# Designing a helical minibinder against ribosomal protein bL9

The target was bL9, a protein of the large subunit of the bacterial ribosome; the sequence used may represent just one domain.

Target sequence: MKNQLLLLDDVDGVGRSGDIVSVKPGFARNFLFPQKKAIIAEKHLVRLQERLKEERTKKAVTDKKDAVALAKELVGKVLKTQVKIDAEGHMYGSVSAQDVVGFFKDQLNIVLDRRNVILPKGIKKIGVHEVELKLKEGVPAKITIEIAPEEKTGG

Starting minibinder, 67 residues: SDDEGTAAGVARRERREHARMQIRHLTTLIQEFREEAAATSSGRERRTLRRLIGRLKEIVVHYEAQL

Computed backbone of the complex, before any changes:
């Protein structure tokens, strides 16, 4: 076994910060070392490794705790939107996952990523819908969305 | 986009927080190595520690650029 490397950051397909890994020399030379994502593992660096592992564990615990708390906070909350409908009551378009991200920001001041919203097809019907979420650390959650027809003013 | 209220803005803030954390860990280790290098009677050990300090300083500069 030639040189082993200590990862300083998470690297997809390779490992997490604090892991000791063995990779092909070209990958280390051309990707890991220039981007400062790894250093050659040595006994003097065991304290750094321990600190990196401790920090990733603390962050994972904190992120999961925050995600669970958020999931509980969302119980009973409702995102609301009004949409235009045609003469037959059909929506002209749909409510997408990206639209839901916007509703979270605008109505609850919560910043999510489109990937947190599990909505493979847009919502095309008015009414009350439940939309599934996948929060940090894989924590499941749900949000209720009320889609109502836009009111026409008397005229 | 570059608005802090977006997913991209959140990601940039998280990268800066990670960089600050790494700088703290690395500078702590650098100081520990300096003290060990001053205390050791072994020329080989001192040279090893000074080489590692140099490598760690380069990594600190890398993270500082991300702030």

The site combined a helical face of the target, including His44, Arg47, Leu48, Arg51 and Glu55, with loop residues such as Leu8, Asp9, Lys36 and Val111. The binder laid two helices across it. All structures and binding outcomes here were computed, and none was measured. Each candidate was built from the best design so far and compared with it.

## 1. Leu49Asn and His62Thr

Leu49Asn with His62Thr, both in helix 2, was predicted to be strongly unfavorable for binding. The binder's Leu49 had rested against target His44, while its His62 had hydrogen-bonded to the backbone of target Gln35 and touched target Lys36. The candidate could not be placed reliably, so its contacts were unknown. Asparagine offers less hydrophobic surface and threonine less reach, and either might have mattered.

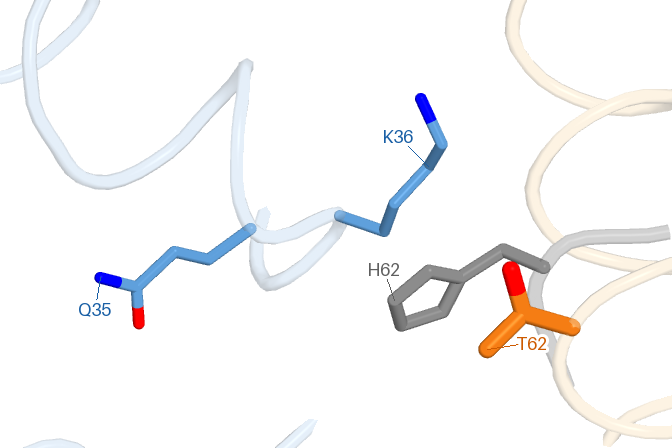
His62Thr beside target Gln35 and Lys36, with the old side chain gray, the new one orange and target residues blue. Only one of the repeated predictions is pictured each time, with dashes for its possible hydrogen bonds; some don't hold up in repeat predictions, and the text doesn't count them.

## 2. His18Tyr and Arg55Gln

With His18Tyr in helix 1 and Arg55Gln in helix 2, predicted affinity increased. The binder's His18 had hydrogen-bonded to target Asp9. Tyrosine lay against that aspartate and hydrogen-bonded to the target's Ser17 and Leu8 backbone, and binder Arg15 gained a salt bridge to Asp9. Binder Gln55 touched target Ile39 just as arginine had. The longer reach at position 18 plausibly helped, though the changes were not tested separately. This became the best design so far.

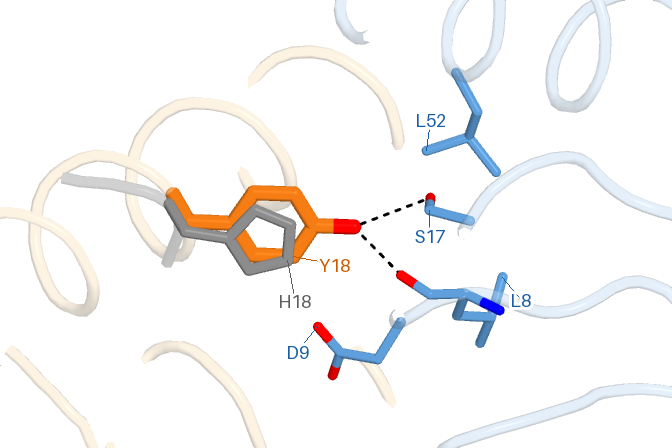
His18Tyr with target Leu8, Asp9, Ser17 and Leu52.

## 3. Arg24Lys and Glu45Ser

For Arg24Lys in helix 1 and Glu45Ser in helix 2, the computed effect on binding was unfavorable. Neither arginine nor lysine at binder position 24 made a lasting target contact. The binder's Glu45, however, had hydrogen-bonded to target His44, and serine, probably too short, let go of it. That loss was the likelier explanation.

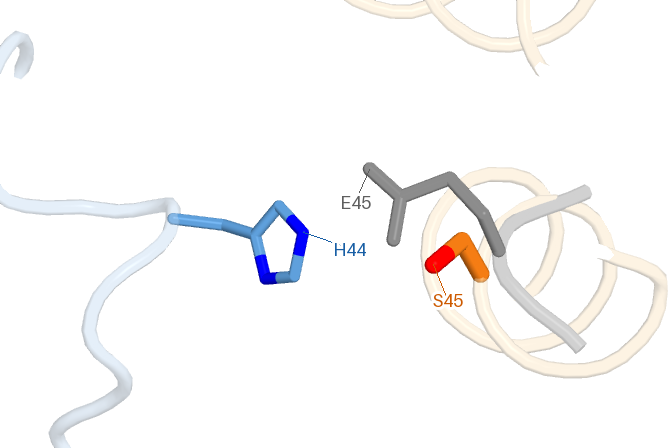
Glu45Ser with target His44.

## 4. Val10Ser and Thr48Leu

Per the model, Val10Ser in helix 1 with Thr48Leu in helix 2 probably lowered affinity sharply. Serine gave up the hydrophobic contact between binder Val10 and target Val111. Leucine settled against target His44, which threonine had only grazed. Binder Tyr18 traded its hydrogen bond to target Ser17 for one to Asp9, and the salt bridges from binder Glu14 and Arg15 to target Lys136 and Asp9 disappeared. Val10 may have helped hold this end of the helix down.

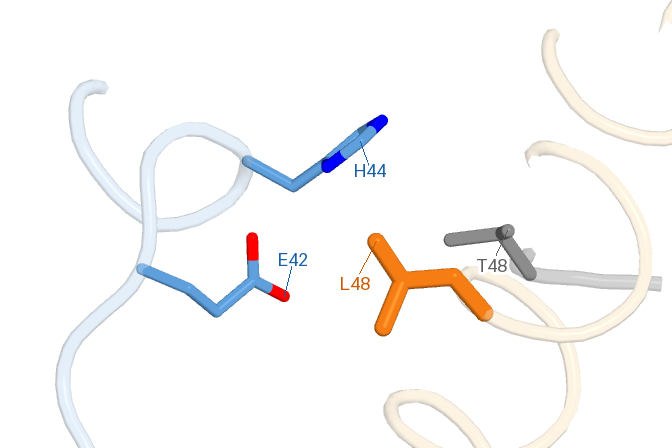
Thr48Leu with target Glu42 and His44.

## 5. His25Glu and Glu32Asp

His25Glu with Glu32Asp, both in helix 1, was predicted to be highly unfavorable for binding. The binder's His25 had lain against target Arg51 and Glu55; glutamate formed a salt bridge with Arg51 but left Glu55, perhaps repelled by its charge. Binder Glu32 had bridged target Arg47 and Arg51, whereas the shorter aspartate held only Arg47. Binder Leu29 also lost touch with Arg47. The new ion pair apparently did not cover these losses.

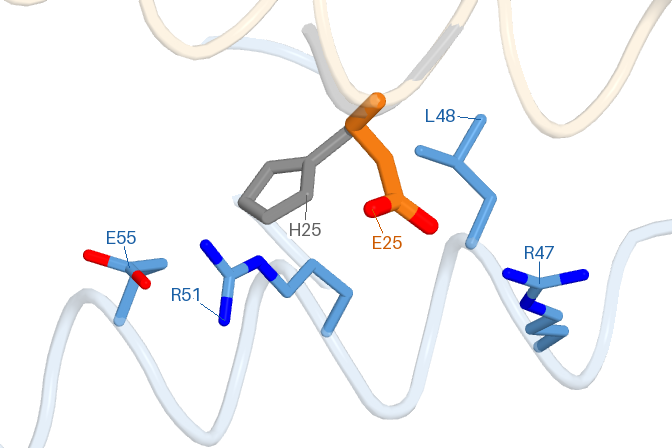
His25Glu with target Arg47, Leu48, Arg51 and Glu55.

## 6. Gln22Glu and Glu45Ile

With Gln22Glu in helix 1 and Glu45Ile in helix 2, modelled affinity fell steeply, and no dependable binding arrangement emerged. The binder's Gln22 had hydrogen-bonded to the backbone of target Leu8, and its Glu45 to target His44. Isoleucine's side chain cannot hydrogen-bond, and glutamate may have been costly beside a nonpolar leucine, but neither idea could be checked against contacts.

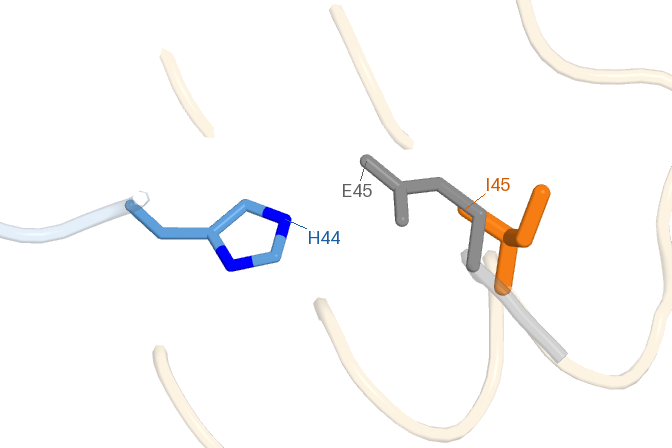
Glu45Ile near target His44, with the variant laid onto the earlier design's pose.

## 7. Gln22Met and Ile59Val

For Gln22Met in helix 1 and Ile59Val in helix 2, the computed effect on binding was favorable. Methionine exchanged glutamine's backbone hydrogen bond for packing against the target's Leu8 and Leu52, a natural setting for a flexible hydrophobic side chain. The smaller valine kept isoleucine's contact with target Leu8 but not Lys36. Binder Arg24 also gained a salt bridge to target Glu55. The leucine packing was an attractive explanation, though unproven. Both changes were carried forward in the new best design so far.

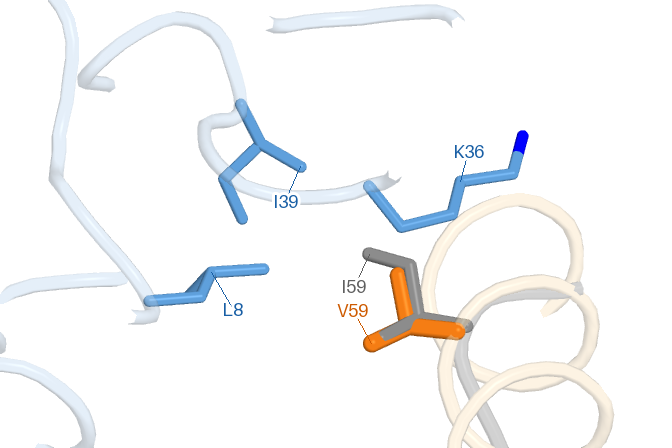
Ile59Val with target Leu8, Lys36 and Ile39.

## 8. Ala7Val and His25Tyr

According to the model, Ala7Val with His25Tyr, both in helix 1, probably lowered affinity. Valine met target Val111, which alanine had only brushed, but binder Val10 lost that contact. Tyrosine packed against target Leu48 and Arg51 and hydrogen-bonded to the Arg47 backbone, abandoning histidine's hydrogen bond to target Glu55. Binder Leu52 gained target Glu42, while binder Met22 and Arg24 lost target Leu8 and Glu55, respectively. The larger side chains seemed to displace contacts as much as add them.

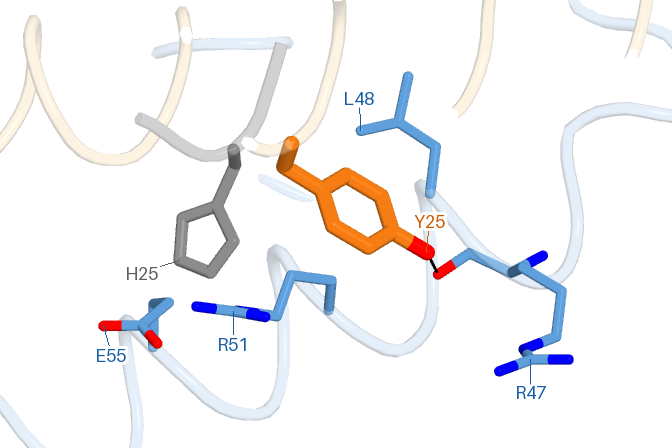
His25Tyr with target Arg47, Leu48, Arg51 and Glu55.

## 9. Met21His and Phe33Met

Met21His with Phe33Met, both in helix 1, was expected to be very unfavorable for binding. The binder's Met21 had leaned on target Glu55, which histidine scarcely reached. Its Phe33 had covered target His44, Leu45 and Arg47; methionine only skimmed His44, suggesting that the broad ring mattered. Binder Leu52 picked up target Glu42, but the salt bridges from binder Arg24 and Glu36 to target Glu55 and Arg47 were lost.

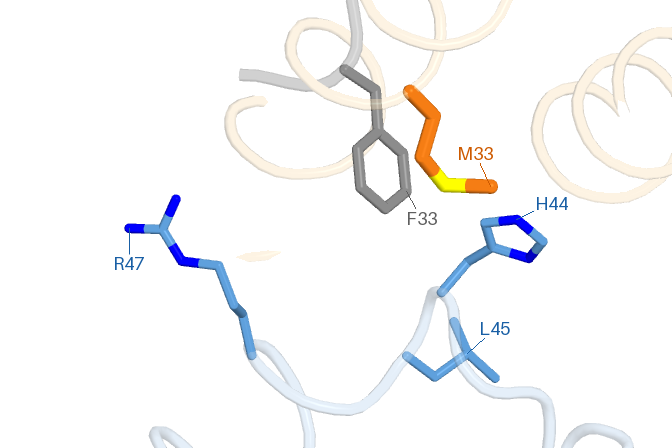
Phe33Met with target His44, Leu45 and Arg47.

## 10. Leu29Ile and Phe33Tyr

With Leu29Ile and Phe33Tyr in helix 1, predicted affinity decreased. Isoleucine kept leucine's contact with target Leu48 and added Arg51. Tyrosine stayed on target His44 and hydrogen-bonded to its backbone, but lost phenylalanine's contacts with Leu45 and Arg47, perhaps to accommodate the hydroxyl. Farther away, binder Tyr18 gained packing on target Asp9, while binder Met22 and Tyr63 lost their hold on target Leu8.

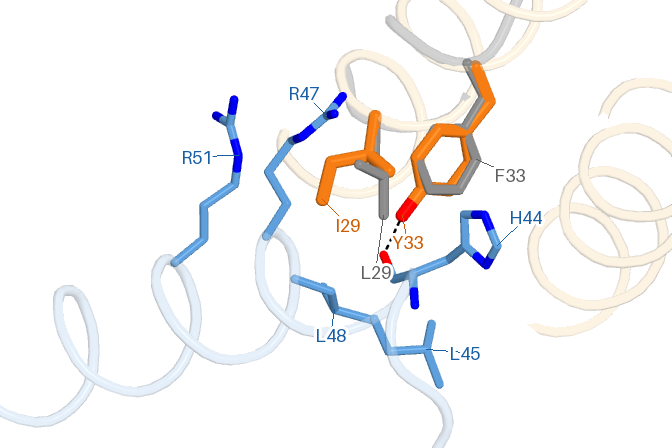
Phe33Tyr and Leu29Ile with target His44, Leu45, Arg47, Leu48 and Arg51.

## 11. Thr6Tyr and His62Gln

For Thr6Tyr in the N-terminal loop and His62Gln in helix 2, the modelled effect on binding was unfavorable. Threonine had hardly met target Val111, whereas tyrosine packed against it and target Asn109. Glutamine preserved histidine's contact with target Lys36 but not its hydrogen bond to the Gln35 backbone. That bond may have been worth more than added packing from a loop.

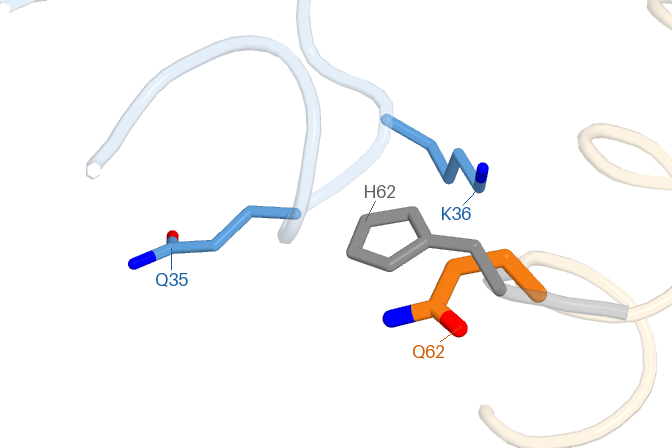
His62Gln with target Gln35 and Lys36.

## 12. Phe33Tyr and Leu56Met

Per the model, Phe33Tyr in helix 1 with Leu56Met in helix 2 probably lowered affinity greatly. The binder's Phe33 had sat against target His44, Leu45 and Arg47, while its Leu56 only grazed target Ile39 and Leu45. No convincing complex was obtained. Tyrosine had also accompanied a predicted decline in candidate 10, but the contacts could not explain why this one was larger.

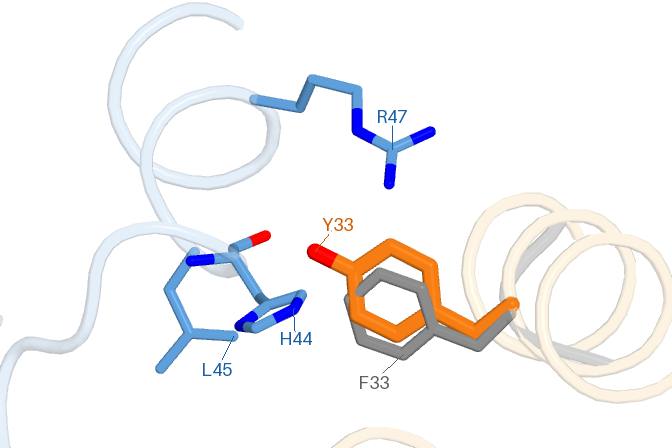
Phe33Tyr near target His44, Leu45 and Arg47, with the variant laid onto the earlier design's pose.

## 13. Leu26Tyr and Leu52Phe

Leu26Tyr in helix 1 with Leu52Phe in helix 2 was predicted to be severely unfavorable for binding. The binder's Leu26 had fitted against target Leu48, and its Leu52 against target His44. The candidate's position on the target was uncertain. Rigid aromatic rings may have crowded spaces that suited leucine, though one change alone could have been responsible.

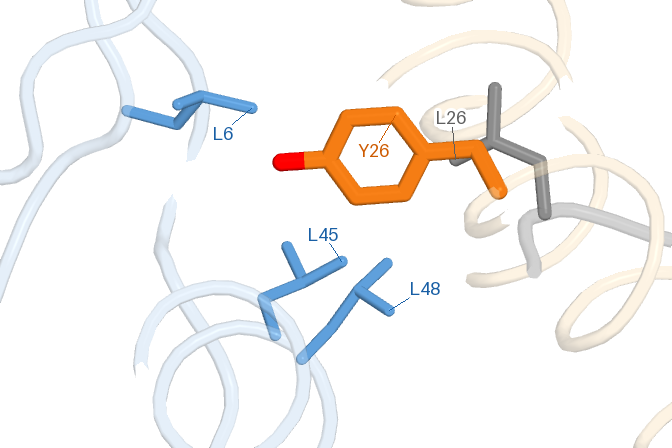
Leu26Tyr with target Leu6, Leu45 and Leu48.

## 14. Glu32Asp and Val59Met

With Glu32Asp in helix 1 and Val59Met in helix 2, computed affinity decreased. Aspartate lost glutamate's salt bridges to target Arg47 and Arg51, so, as in candidate 5, it looked too short to span them. Methionine kept valine's contact with target Leu8 and added Lys36, but binder His62 and Tyr63 lost their hydrogen bonds to the backbone of target Gln35 and Leu8. The longer side chain may have nudged helix 2 away.

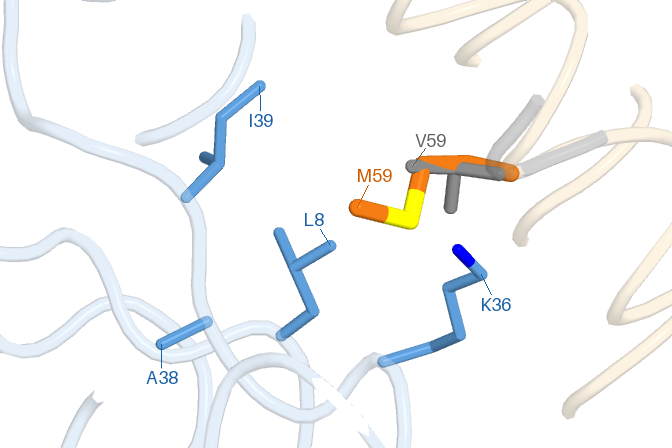
Val59Met with target Leu8, Lys36, Ala38 and Ile39.

## 15. Tyr18Arg and His25Ile

For Tyr18Arg and His25Ile in helix 1, the predicted effect on binding was roughly neutral. Arginine reproduced tyrosine's hydrogen bonds to the target's Ser17 and Leu8 backbone and formed a salt bridge to Asp9, while binder Arg15 lost its own. Isoleucine kept histidine's packing on target Arg51 and Glu55 without the hydrogen bond. Binder Met22 and Arg24 lost target Leu8 and Glu55, respectively. Gains and losses may have cancelled, and the changes were not kept.

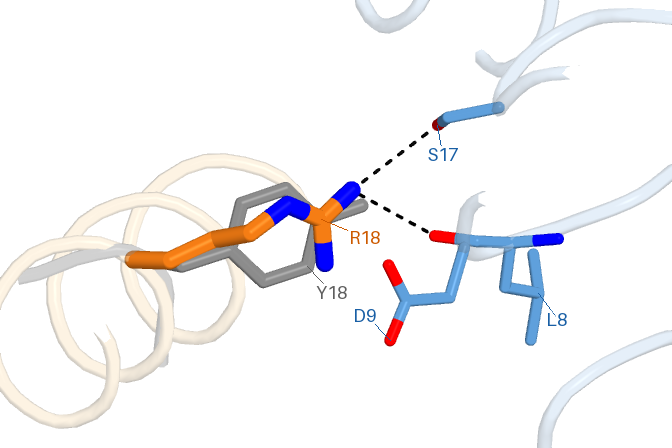
Tyr18Arg with target Leu8, Asp9 and Ser17.

## 16. Ala7Gly and Glu36Asp

In the model, Ala7Gly with Glu36Asp, both in helix 1, probably lowered affinity. Alanine had lightly touched target Val111, Leu112 and Asp113; glycine brushed only Val111. Aspartate retained glutamate's salt bridge to target Arg47. Binder Val10, however, came off target Val111, perhaps because glycine loosened the start of the helix.

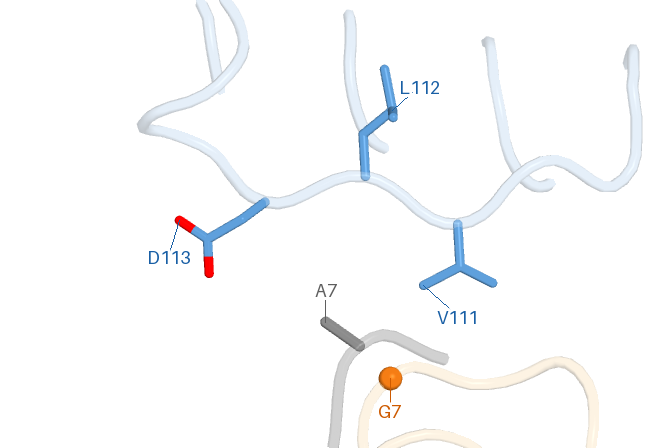
Ala7Gly with target Val111, Leu112 and Asp113.

## The resulting design

The overall best was candidate 7, carrying His18Tyr, Gln22Met, Arg55Gln and Ile59Val. It was predicted to bind far better than the starting design, with a confidently modelled interface.

Final sequence: SDDEGTAAGVARRERREYARMMIRHLTTLIQEFREEAAATSSGRERRTLRRLIGQLKEVVVHYEAQL

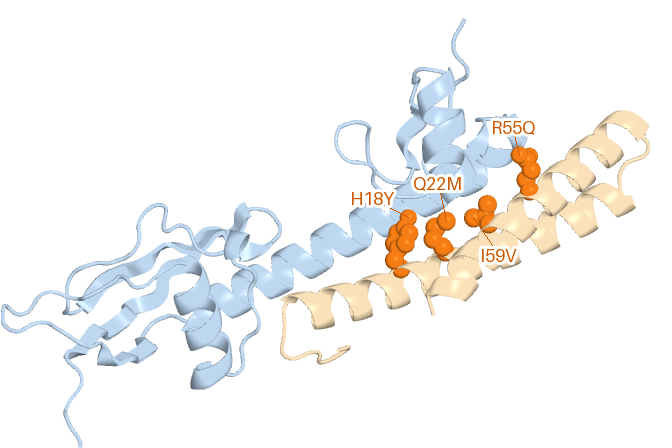
The whole final complex, with the target pale blue, the binder pale orange and side chains differing from the start as orange spheres.

## What this target wants from a binder

Because changes came in pairs, preferences at single positions remained inferences. The predictions favored a nonpolar center: binder Met22 against target Leu8 and Leu52, binder Leu26 and Leu29 against target Leu48, and binder Phe33, Leu49 and Leu52 around target His44. Binder Val10 and Val59 supplied compact packing against target Val111 and Leu8, respectively.

Around that center, they favored polar side chains with enough reach. Binder position 18 suited tyrosine, and possibly arginine, for hydrogen bonding to the target's Ser17 and Leu8 backbone. Binder Glu32 and Glu36 answered the target's arginines, binder Glu45 held target His44, and binder His62 reached the backbone of target Gln35. Position 25, facing target Arg51 and Glu55, suited histidine and perhaps tolerated isoleucine.

The predictions argued against shortening the binder's Glu32 or Glu45, replacing its Phe33 or His62, placing acids at positions 22 or 25, and exchanging its interface leucines for aromatic or polar residues. They tended to favor new contacts only when the established ones were largely preserved.